Researcher: The target is a PucR family transcriptional regulator from Antrihabitans stalactiti, possibly just one domain of it. Its sequence is: MASADDEGMRALVARELAGIDGLDANSQRLRETLHAYIRNLNSPDAAARSLGVHKNTVRYRIQRIEELLGHDIASRRVQLEVALECVAVYGPAVL

The starting binder is an antibody Fv with these heavy and light chains: VH: EVKLEESGGGLVQPGGSMKLSCAASGFTASVLSTNWVRQSPEKGLEWVAEIDPLKKDYAIYYAESVKERFTILRDDSKSSVYLQMNSLRAEDTGIYYCSRDVIILTPDSDTHKVVWGAGTTVTVSS VL: DIQMTQSPTSLSASVGETVTITCRTSENIDGDLTWYQQKQGKSPQVLVYNADNLADGVPSRFSGSGSGTQYSLKINSLQPEDFGTYYCQHDSSNPKTFGGGTKLEIK

Backbone model:
């Protein structure tokens, strides 16, 4: 039986990650990149080192993420971080 | 499959002007930045200028040695980047390359690649 | 400007040998270093980015390492196709300075 906490968590994830919440490989890559970006204080260079990709790949993915989300990351950083942590802890089933 | 071709090089007298072109051909990929790099026996590879479309309003940067003499121009309708070179000096002689950072997209991947043209030779000589 | 000091300037080696090329920087570049290979008459090609990430299609006998102001490119078991000139470049700030190059010749 789902609890009210589960429904609230799913509502948060659905709201914050709309646009990058697909189960395809690209959507997963975008979410992982956004998570690394936020964890590294919005530094493309540091996120790239963490992910093992070129920093311009991170810059490209972040631009793409902002297009898909419809807003810049900084305006909702805390909410995005919480949503991404939920996905990390509970897996893609929460999407 | 993405190819770059530089053109516009040749012989020019000191103080003259020249415009180089960097044109892309092949299938289209997402283009991130375009750099001009020159090469001479005396200095090896030397970064000259960059246009970076991922920054708002396109950021353009120049090496100090060419600042105020060289200008990057773009023509989006032709998918081309140009280097306008004025007040040319003997030390500007070299092979000029353009390189572009591109993202090659498939349904399952995004791959960063740096693509270089074959170069165009600029000779500044009396 | 960040100065990039590459050594050695030239190197003679035999097929099968292991060689190391170094790049020292005048300031910390936090691993934002690219190694290029340029074969005679060709444009440069990326070998390593982020100091230690191999570019796609580059053989595993190439490896990059280093941090701060000291970086190295190692080539294990040299092959005939590895001869040419190698350059380091930083992308920590503008200008994106190149090292002076290392010419790798067959002995």
């Amino acid at each position: 039986m789902a609890s009210a906490d589960d429904e609230g968590m799913r509502a948060l994830v659905a709201r914050e990650l709309a646009g990058i919440d697909g189960l395809d490989a690209n959507s997963q890559r975008l979410r992982e990149t956004l998570h690394a970006y936020i964890r590294n204080l919005n530094s493309p260079d540091a996120a790239a080192r963490s992910l093992g990709v070129h920093k311009n790949t991170v810059r490209y993915r972040i631009q793409r993420i902002e297009e898909l989300l419809g807003h810049d990351i900084a305006s909702r950083r805390v909410q995005l971080e919480v949503a991404l942590e939920c996905v990390a802890v509970y897996g893609p089933a929460v999407l | 499959e993405v190819k770059l071709e530089e053109s516009g090089g040749g012989l020019v007298q000191p103080g003259g002007s020249m415009k180089l072109s960097c044109a892309a051909s092949g299938f289209t990929a997402s283009v991130l930045s375009t750099n001009w790099v020159r090469q001479s026996p005396e200095k090896g590879l030397e970064w000259v200028a960059e246009i970076d479309p991922l920054k708002k309003d396109y950021a353009i940067y120049y090496a100090e040695s060419v600042k105020e003499r060289f200008t990057i121009l773009r023509d989006d309708s032709k998918s081309s980047v140009y280097l306008q070179m004025n007040s040319l000096r003997a030390e500007d002689t070299g092979i000029y390359y353009c390189s572009r950072d591109v993202i090659i997209l498939t349904p399952d991947s995004d791959t960063h690649k740096v693509v270089w043209g074959a170069g165009t030779t600029v000779t500044v000589s009396s | 400007d960040i100065q990039m000091t590459q050594s050695p300037t030239s190197l003679s080696a035999s097929v099968g040998e292991t060689v190391t090329i170094t790049c020292r920087t005048s300031e910390n570049i936090d691993g934002d270093l690219t190694w290029y290979q340029q074969k005679q008459g060709k444009s440069p090609q990326v070998l390593v980015y982020n100091a230690d990430n191999l570019a796609d299609g580059v053989p595993s006998r190439f490896s990059g390492s280093g941090s701060g102001t000291q970086y190295s490119l190692k080539i294990n078991s040299l092959q005939p196709e590895d001869f040419g000139t190698y350059y380091c470049q930083h992308d920590s700030s503008n200008p994106k300075t190149f090292g002076g190059g290392t010419k790798l010749e067959i002995k």

Where does it sit?

Modeller: On a largely helical, basic patch comprising target Arg29, Asp45, Arg49 and much of the stretch from Gly52 to Gln63. Every structure and outcome here is computed, and none is a laboratory measurement. Numbering is sequential along each chain and follows no antibody convention. Each candidate is compared with the parent sequence, meaning the best design so far.

Researcher: The first candidate has threonine in place of heavy Ser30, phenylalanine in place of heavy Leu54, asparagine in place of heavy Asp110 and glycine in place of light Asp30. How does it fare?

Modeller: The set is predicted to be harmful. Heavy Asp110 forms salt bridges with target Arg29 and Arg61, whereas uncharged asparagine only hydrogen-bonds to Arg61. The phenylalanine extends from target Arg59 to Asn56 and Tyr60, and the threonine stays against Tyr60, but heavy Leu105 loses that ring. The glycine keeps a backbone hydrogen bond to target Arg49. Lost charge pairing is a plausible cause, though it is not isolated.

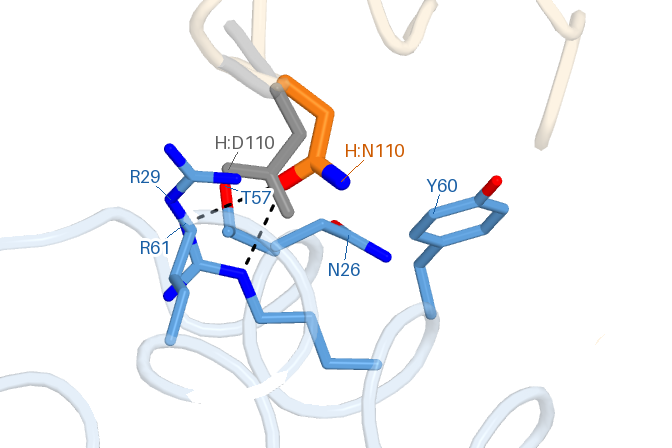
Asparagine (orange) in place of heavy Asp110 (gray), with target residues including Arg29, Tyr60 and Arg61 in blue. Throughout, dashed lines are the polar contacts of just the one model drawn; the description keeps to bonds found in a majority of the models.

Researcher: What about phenylalanine in place of heavy Leu32, serine in place of heavy Asp52, tyrosine in place of heavy Asp110 and leucine in place of light Asn53?

Modeller: That is predicted to be strongly deleterious. The antibody cannot be placed reliably, so its new contacts are unknown. In the parent sequence, heavy Leu32 lies against target Asn56 and Tyr60, heavy Asp52 pairs with target Arg59, and light Asn53 grazes target Gly52. Removing both arginine-facing carboxylates may be too costly.

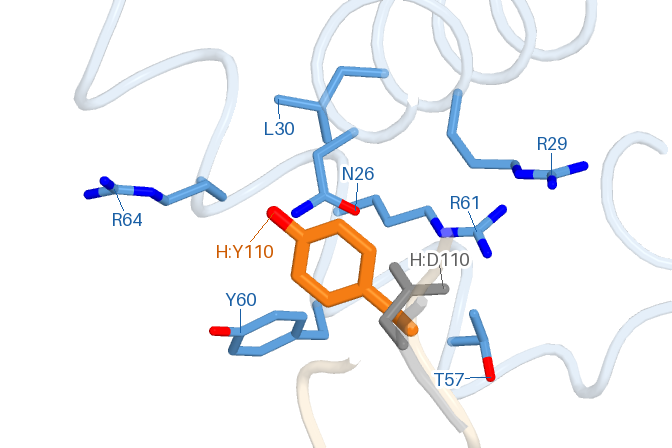
Tyrosine in place of heavy Asp110, shown with target Arg29, Tyr60, Arg61 and Arg64.

Researcher: Next come glutamate in place of heavy Lys55, histidine in place of heavy Asp108, glutamate in place of heavy Asp110 and tyrosine in place of light Asp30.

Modeller: Together they are computed to be unfavorable. Heavy Glu110 preserves the salt bridges and reaches target Tyr60, heavy His108 retains the backbone hydrogen bond to target Arg29, and heavy position 55 stays peripheral. The visible loss is at light position 30, where tyrosine only brushes target Arg49. That missing hydrogen bond may contribute.

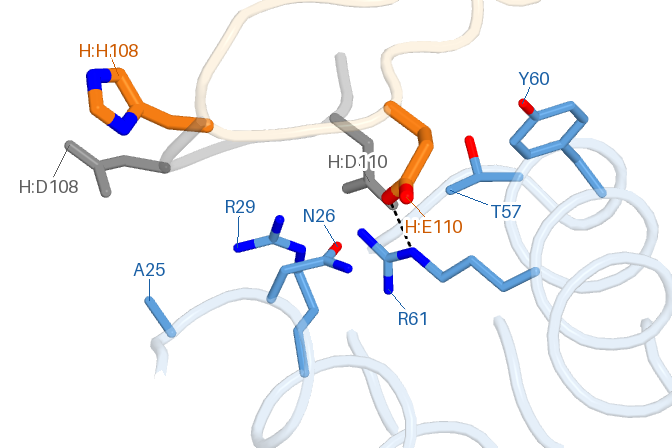
Glutamate in place of heavy Asp110 and histidine in place of heavy Asp108, with target Arg29, Tyr60 and Arg61.

Researcher: And threonine in place of heavy Asp101, with asparagine in place of light Asp30?

Modeller: The pair is predicted to be harmful. Heavy Asp101, in CDR-H3, hydrogen-bonds to target Asn56, while threonine merely rests against it. Light Asn30 keeps the backbone bond to target Arg49, so the heavy replacement seems the likelier cause.

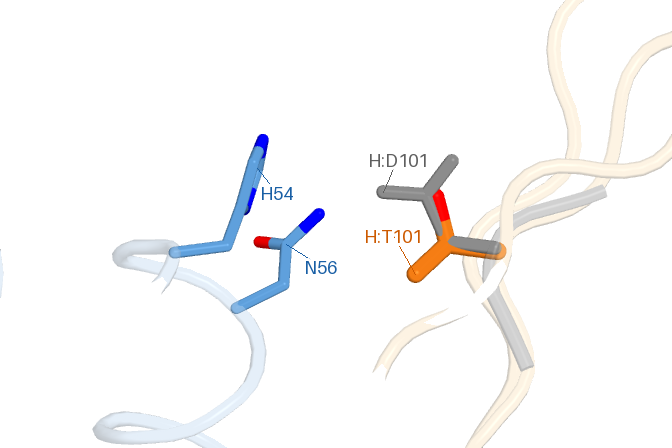
Threonine in place of heavy Asp101, beside target His54 and Asn56.

Researcher: What happens with glutamine in place of heavy Leu54 and tryptophan in place of light Asn50?

Modeller: This candidate is computed to be unfavorable. The tryptophan maintains the hydrogen bond to the backbone of target Val53 and spreads over target Asp45, Ala48, Arg49 and Lys55. The glutamine, however, gives up leucine's close fit against target Arg59. Either that loss matters more, or the bulky ring has a cost the contacts do not show.

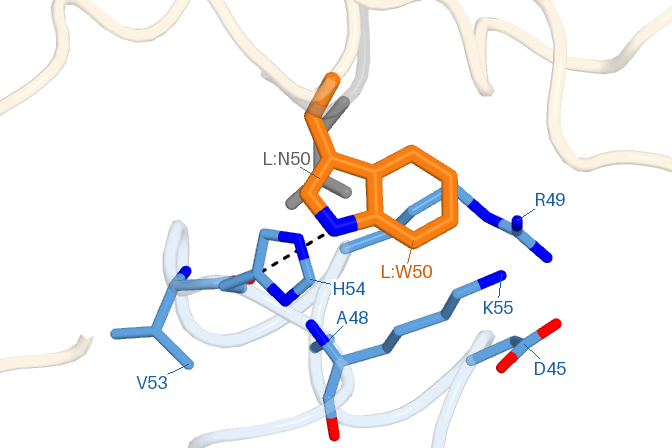
Tryptophan in place of light Asn50, with target Asp45, Arg49, Val53 and Lys55.

Researcher: Consider histidine in place of heavy Asp101, methionine in place of heavy Ile103, asparagine in place of light Asp30 and glutamate in place of light Ala55.

Modeller: This combination is predicted to be beneficial, and all four replacements enter the parent sequence. Histidine, unlike threonine, preserves the hydrogen bond to target Asn56. Methionine, longer and more flexible than isoleucine, covers target Thr57 as well as Tyr60. Light Asn30 keeps its backbone bond, light Glu55 has no consistent target contact, and heavy Ser30 leaves target Tyr60. The CDR-H3 changes are plausible contributors, but neither can be credited alone.

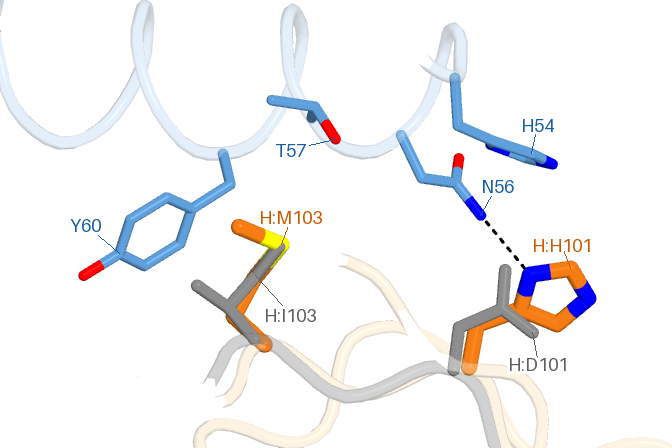
Methionine in place of heavy Ile103 and histidine in place of heavy Asp101, with target Asn56, Thr57 and Tyr60.

Researcher: How about alanine in place of heavy Asp108 and tyrosine in place of light Asp32?

Modeller: They are predicted to be deleterious. Light Asp32, in CDR-L1, forms a salt bridge with target Lys55 despite lying near the like charge of target Asp45. Tyrosine trades this for hydrogen bonds to the target backbone at Asp45 and Ala46 and contact with Arg49. Since the alanine keeps the backbone bond to target Arg29, I infer that the salt bridge is worth more than the ring's gains.

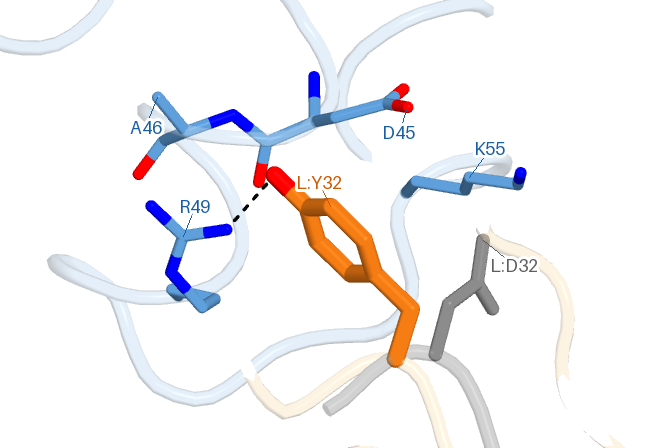
Tyrosine in place of light Asp32, among target Asp45, Ala46, Arg49 and Lys55.

Researcher: And serine in place of heavy Asp108, with aspartate back in place of light Asn30?

Modeller: That is predicted to be neutral, and the parent sequence stays. The backbone hydrogen bonds to target Arg29 and Arg49 persist, as suits bonds that need no particular side chain. This also adds to the suspicion against heavy Thr101 earlier.

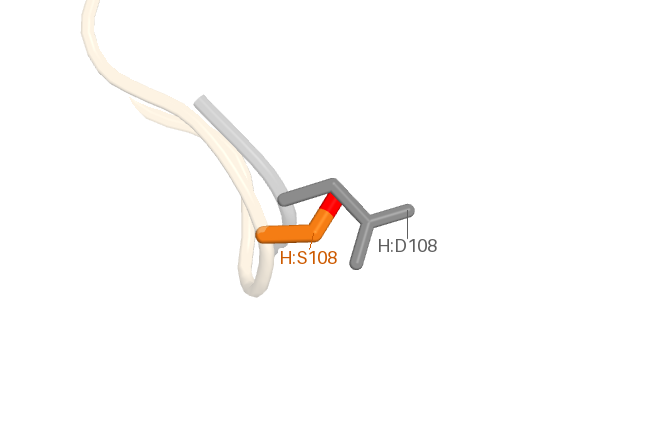
Serine in place of heavy Asp108, with no target residue near enough to draw.

Researcher: What of methionine in place of heavy His112 and tryptophan in place of light Tyr49?

Modeller: The pair is predicted to be helpful, and both are carried forward. Methionine sits against target His54 just as histidine does. At light position 49, in the framework, the larger ring keeps target Val53 and His54 and extends to Gly52. Broader coverage of this target loop may explain the gain, though the replacements are not separated.

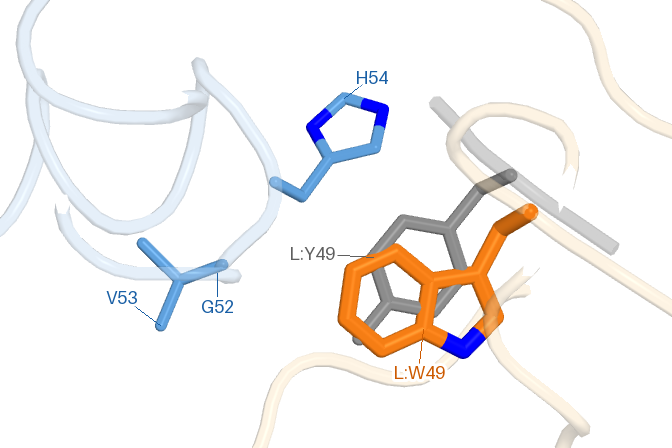
Tryptophan in place of light Tyr49, beside target Gly52, Val53 and His54.

Researcher: Then take leucine in place of heavy Pro53, with histidine back in place of heavy Met112.

Modeller: This is computed to be favorable and becomes the parent sequence. Direct contacts hardly change: heavy position 53 skims target Gln63, and heavy position 112 stays on target His54. Elsewhere, heavy Leu54 gains target Asn56 and light Asp32 settles against target Lys55. Heavy Leu32 loses target Asn56, and heavy Asp110 fits less closely against target Arg29 while keeping its salt bridges. Removing proline might let CDR-H2 adjust, but the histidine could also contribute.

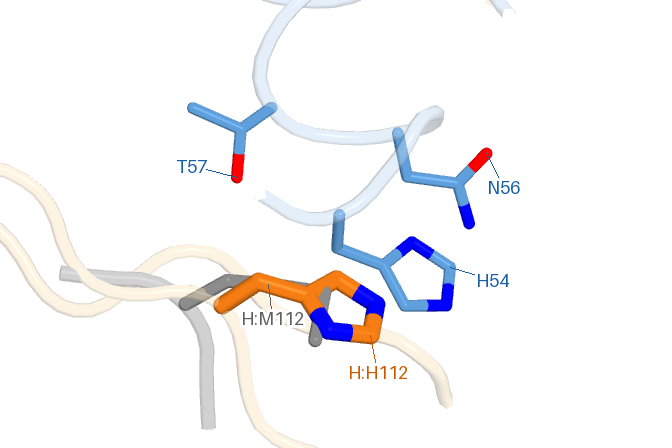
Histidine in place of heavy Met112, with target His54, Asn56 and Thr57.

Researcher: Suppose proline returns in place of heavy Leu53, and aspartate in place of heavy His101.

Modeller: The double reversal is predicted to be harmful. Aspartate still hydrogen-bonds to target Asn56, but the heavy-chain shifts just described are undone, including the reach of heavy Leu54 to that residue. This fits an effect of heavy position 53 on loop shape, without excluding a preference for heavy His101.

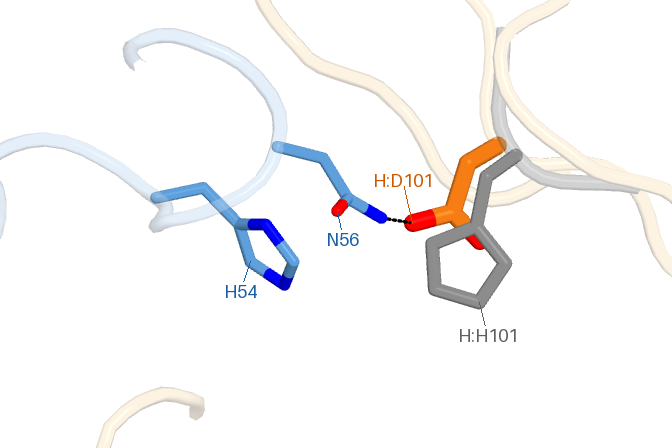
Aspartate in place of heavy His101, beside target His54 and Asn56.

Researcher: Another candidate has glutamate in place of heavy Asp52, asparagine in place of heavy Ser109, isoleucine in place of light Asn30 and arginine in place of light Asp32.

Modeller: It is computed to be highly unfavorable, and no trustworthy arrangement of the complex emerges. From the old contacts, I suspect the arginine, which puts positive charge where aspartate pairs with target Lys55. Lengthening heavy Asp52 could also disturb its salt bridge with target Arg59.

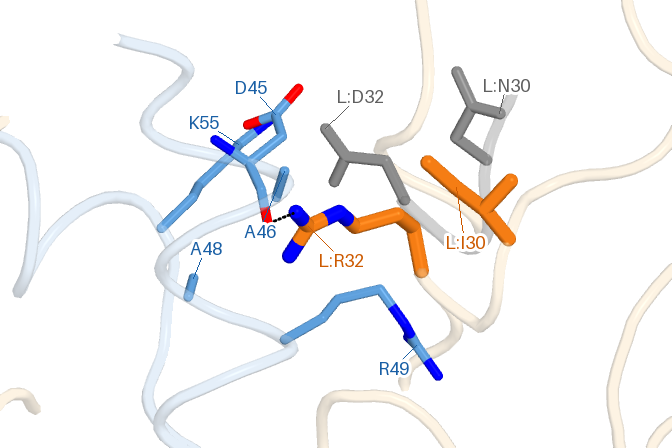
Arginine in place of light Asp32 and isoleucine in place of light Asn30, with target Asp45, Arg49 and Lys55.

Researcher: What about valine in place of heavy Leu105, phenylalanine in place of heavy Ser109, valine in place of heavy Asp110 and glutamate in place of light Asp32?

Modeller: These are predicted to be severely deleterious. Light Glu32 keeps the aspartate's contacts, heavy Val105 still meets target Tyr60, and heavy position 109 remains marginal. Heavy Val110, though, cannot form salt bridges with target Arg29 and Arg61. Every candidate that removes this charge fares worse, although always alongside other replacements.

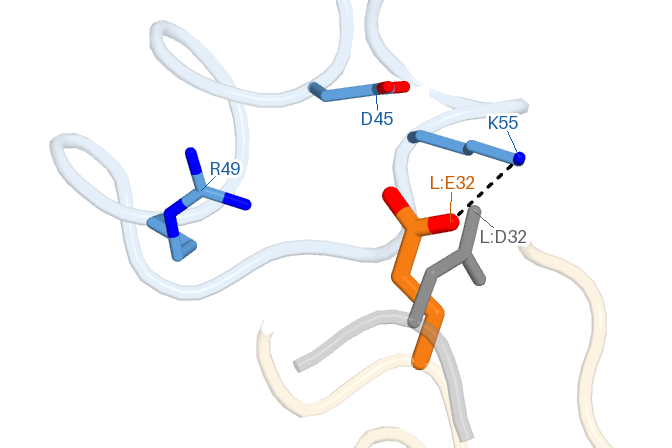
Glutamate in place of light Asp32, with target Asp45, Arg49 and Lys55.

Researcher: Now take glycine in place of heavy Asp52, phenylalanine in place of heavy Leu54, histidine in place of heavy Leu105 and glycine in place of light Asp91.

Modeller: The effect is predicted to be very harmful. The glycines remove salt bridges to target Arg59 and Lys55, although light Gly91 retains its backbone bond to the lysine. Phenylalanine meets the same residues as leucine, and histidine adds a hydrogen bond to target Tyr60. Heavy Lys55 gains a backbone bond to target Gln63, and heavy Lys56 pairs with target Glu66, but these apparently cannot make up for the lost aspartates.

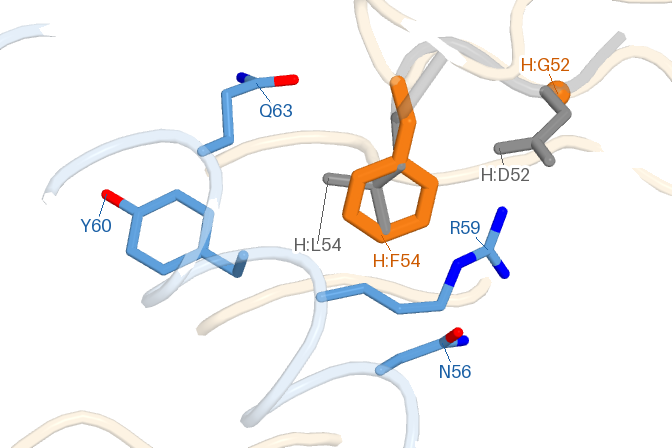
Phenylalanine in place of heavy Leu54 and glycine in place of heavy Asp52, with target Asn56, Arg59 and Tyr60.

Researcher: And glycine in place of heavy Leu32, with serine in place of heavy Asp108?

Modeller: That is computed to be strongly unfavorable. Glycine loses leucine's contact with target Tyr60, and a new salt bridge from heavy Lys56 to target Asp72 does not rescue it. The serine keeps its backbone bond and also appears in the neutral candidate, so glycine is the probable cause, through lost nonpolar surface or a looser CDR-H1.

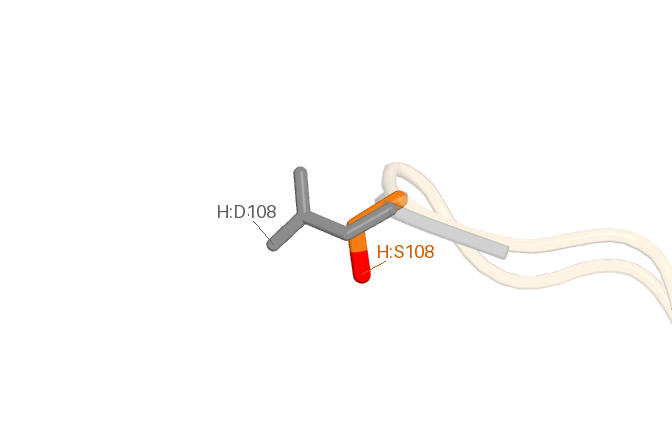
Serine in place of heavy Asp108, with no target residue within drawing range.

Researcher: Which design is best overall?

Modeller: The one from the tenth candidate: VH: EVKLEESGGGLVQPGGSMKLSCAASGFTASVLSTNWVRQSPEKGLEWVAEIDLLKKDYAIYYAESVKERFTILRDDSKSSVYLQMNSLRAEDTGIYYCSRHVMILTPDSDTHKVVWGAGTTVTVSS VL: DIQMTQSPTSLSASVGETVTITCRTSENINGDLTWYQQKQGKSPQVLVWNADNLEDGVPSRFSGSGSGTQYSLKINSLQPEDFGTYYCQHDSSNPKTFGGGTKLEIK

It differs from the start by heavy Leu53, His101 and Met103 and light Asn30, Trp49 and Glu55. It is predicted to be far better than the starting antibody, with a confidently modelled interface.

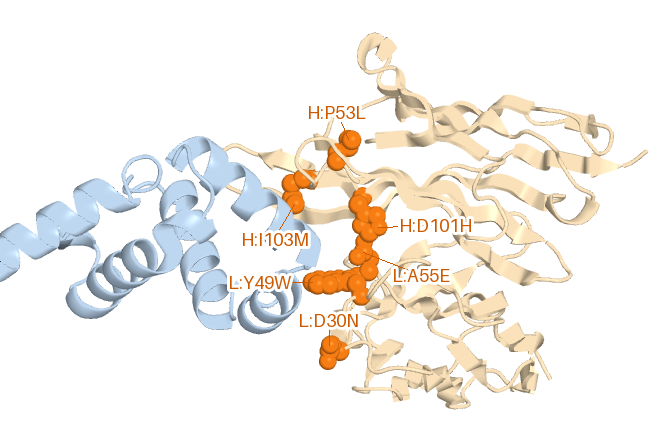
The whole final complex, with the target pale blue, the binder pale orange and side chains that differ from the start as orange spheres.

Researcher: So what does this target want from a binder?

Modeller: The predictions favor carboxylates facing its basic residues: heavy Asp52 at target Arg59, heavy Asp110 at target Arg29 and Arg61, and light Asp32 and Asp91 at target Lys55. Around target Tyr60 they favor nonpolar side chains, namely heavy Leu32, Leu54, Met103 and Leu105. Target Asn56 suits a hydrogen-bonding partner such as heavy His101. The target loop at Val53 and His54 is covered by the rings of light Trp49 and heavy His112, with light Asn50 bonding to its backbone. Heavy position 108 and light position 30 bond through their own backbones and seem to allow some small polar alternatives.

Because the replacements come in groups, these preferences remain inferences. The predictions argue against removing or reversing the paired negative charges, stripping nonpolar side chains from around target Tyr60, and giving up a salt bridge for the wider contact of a bulky ring.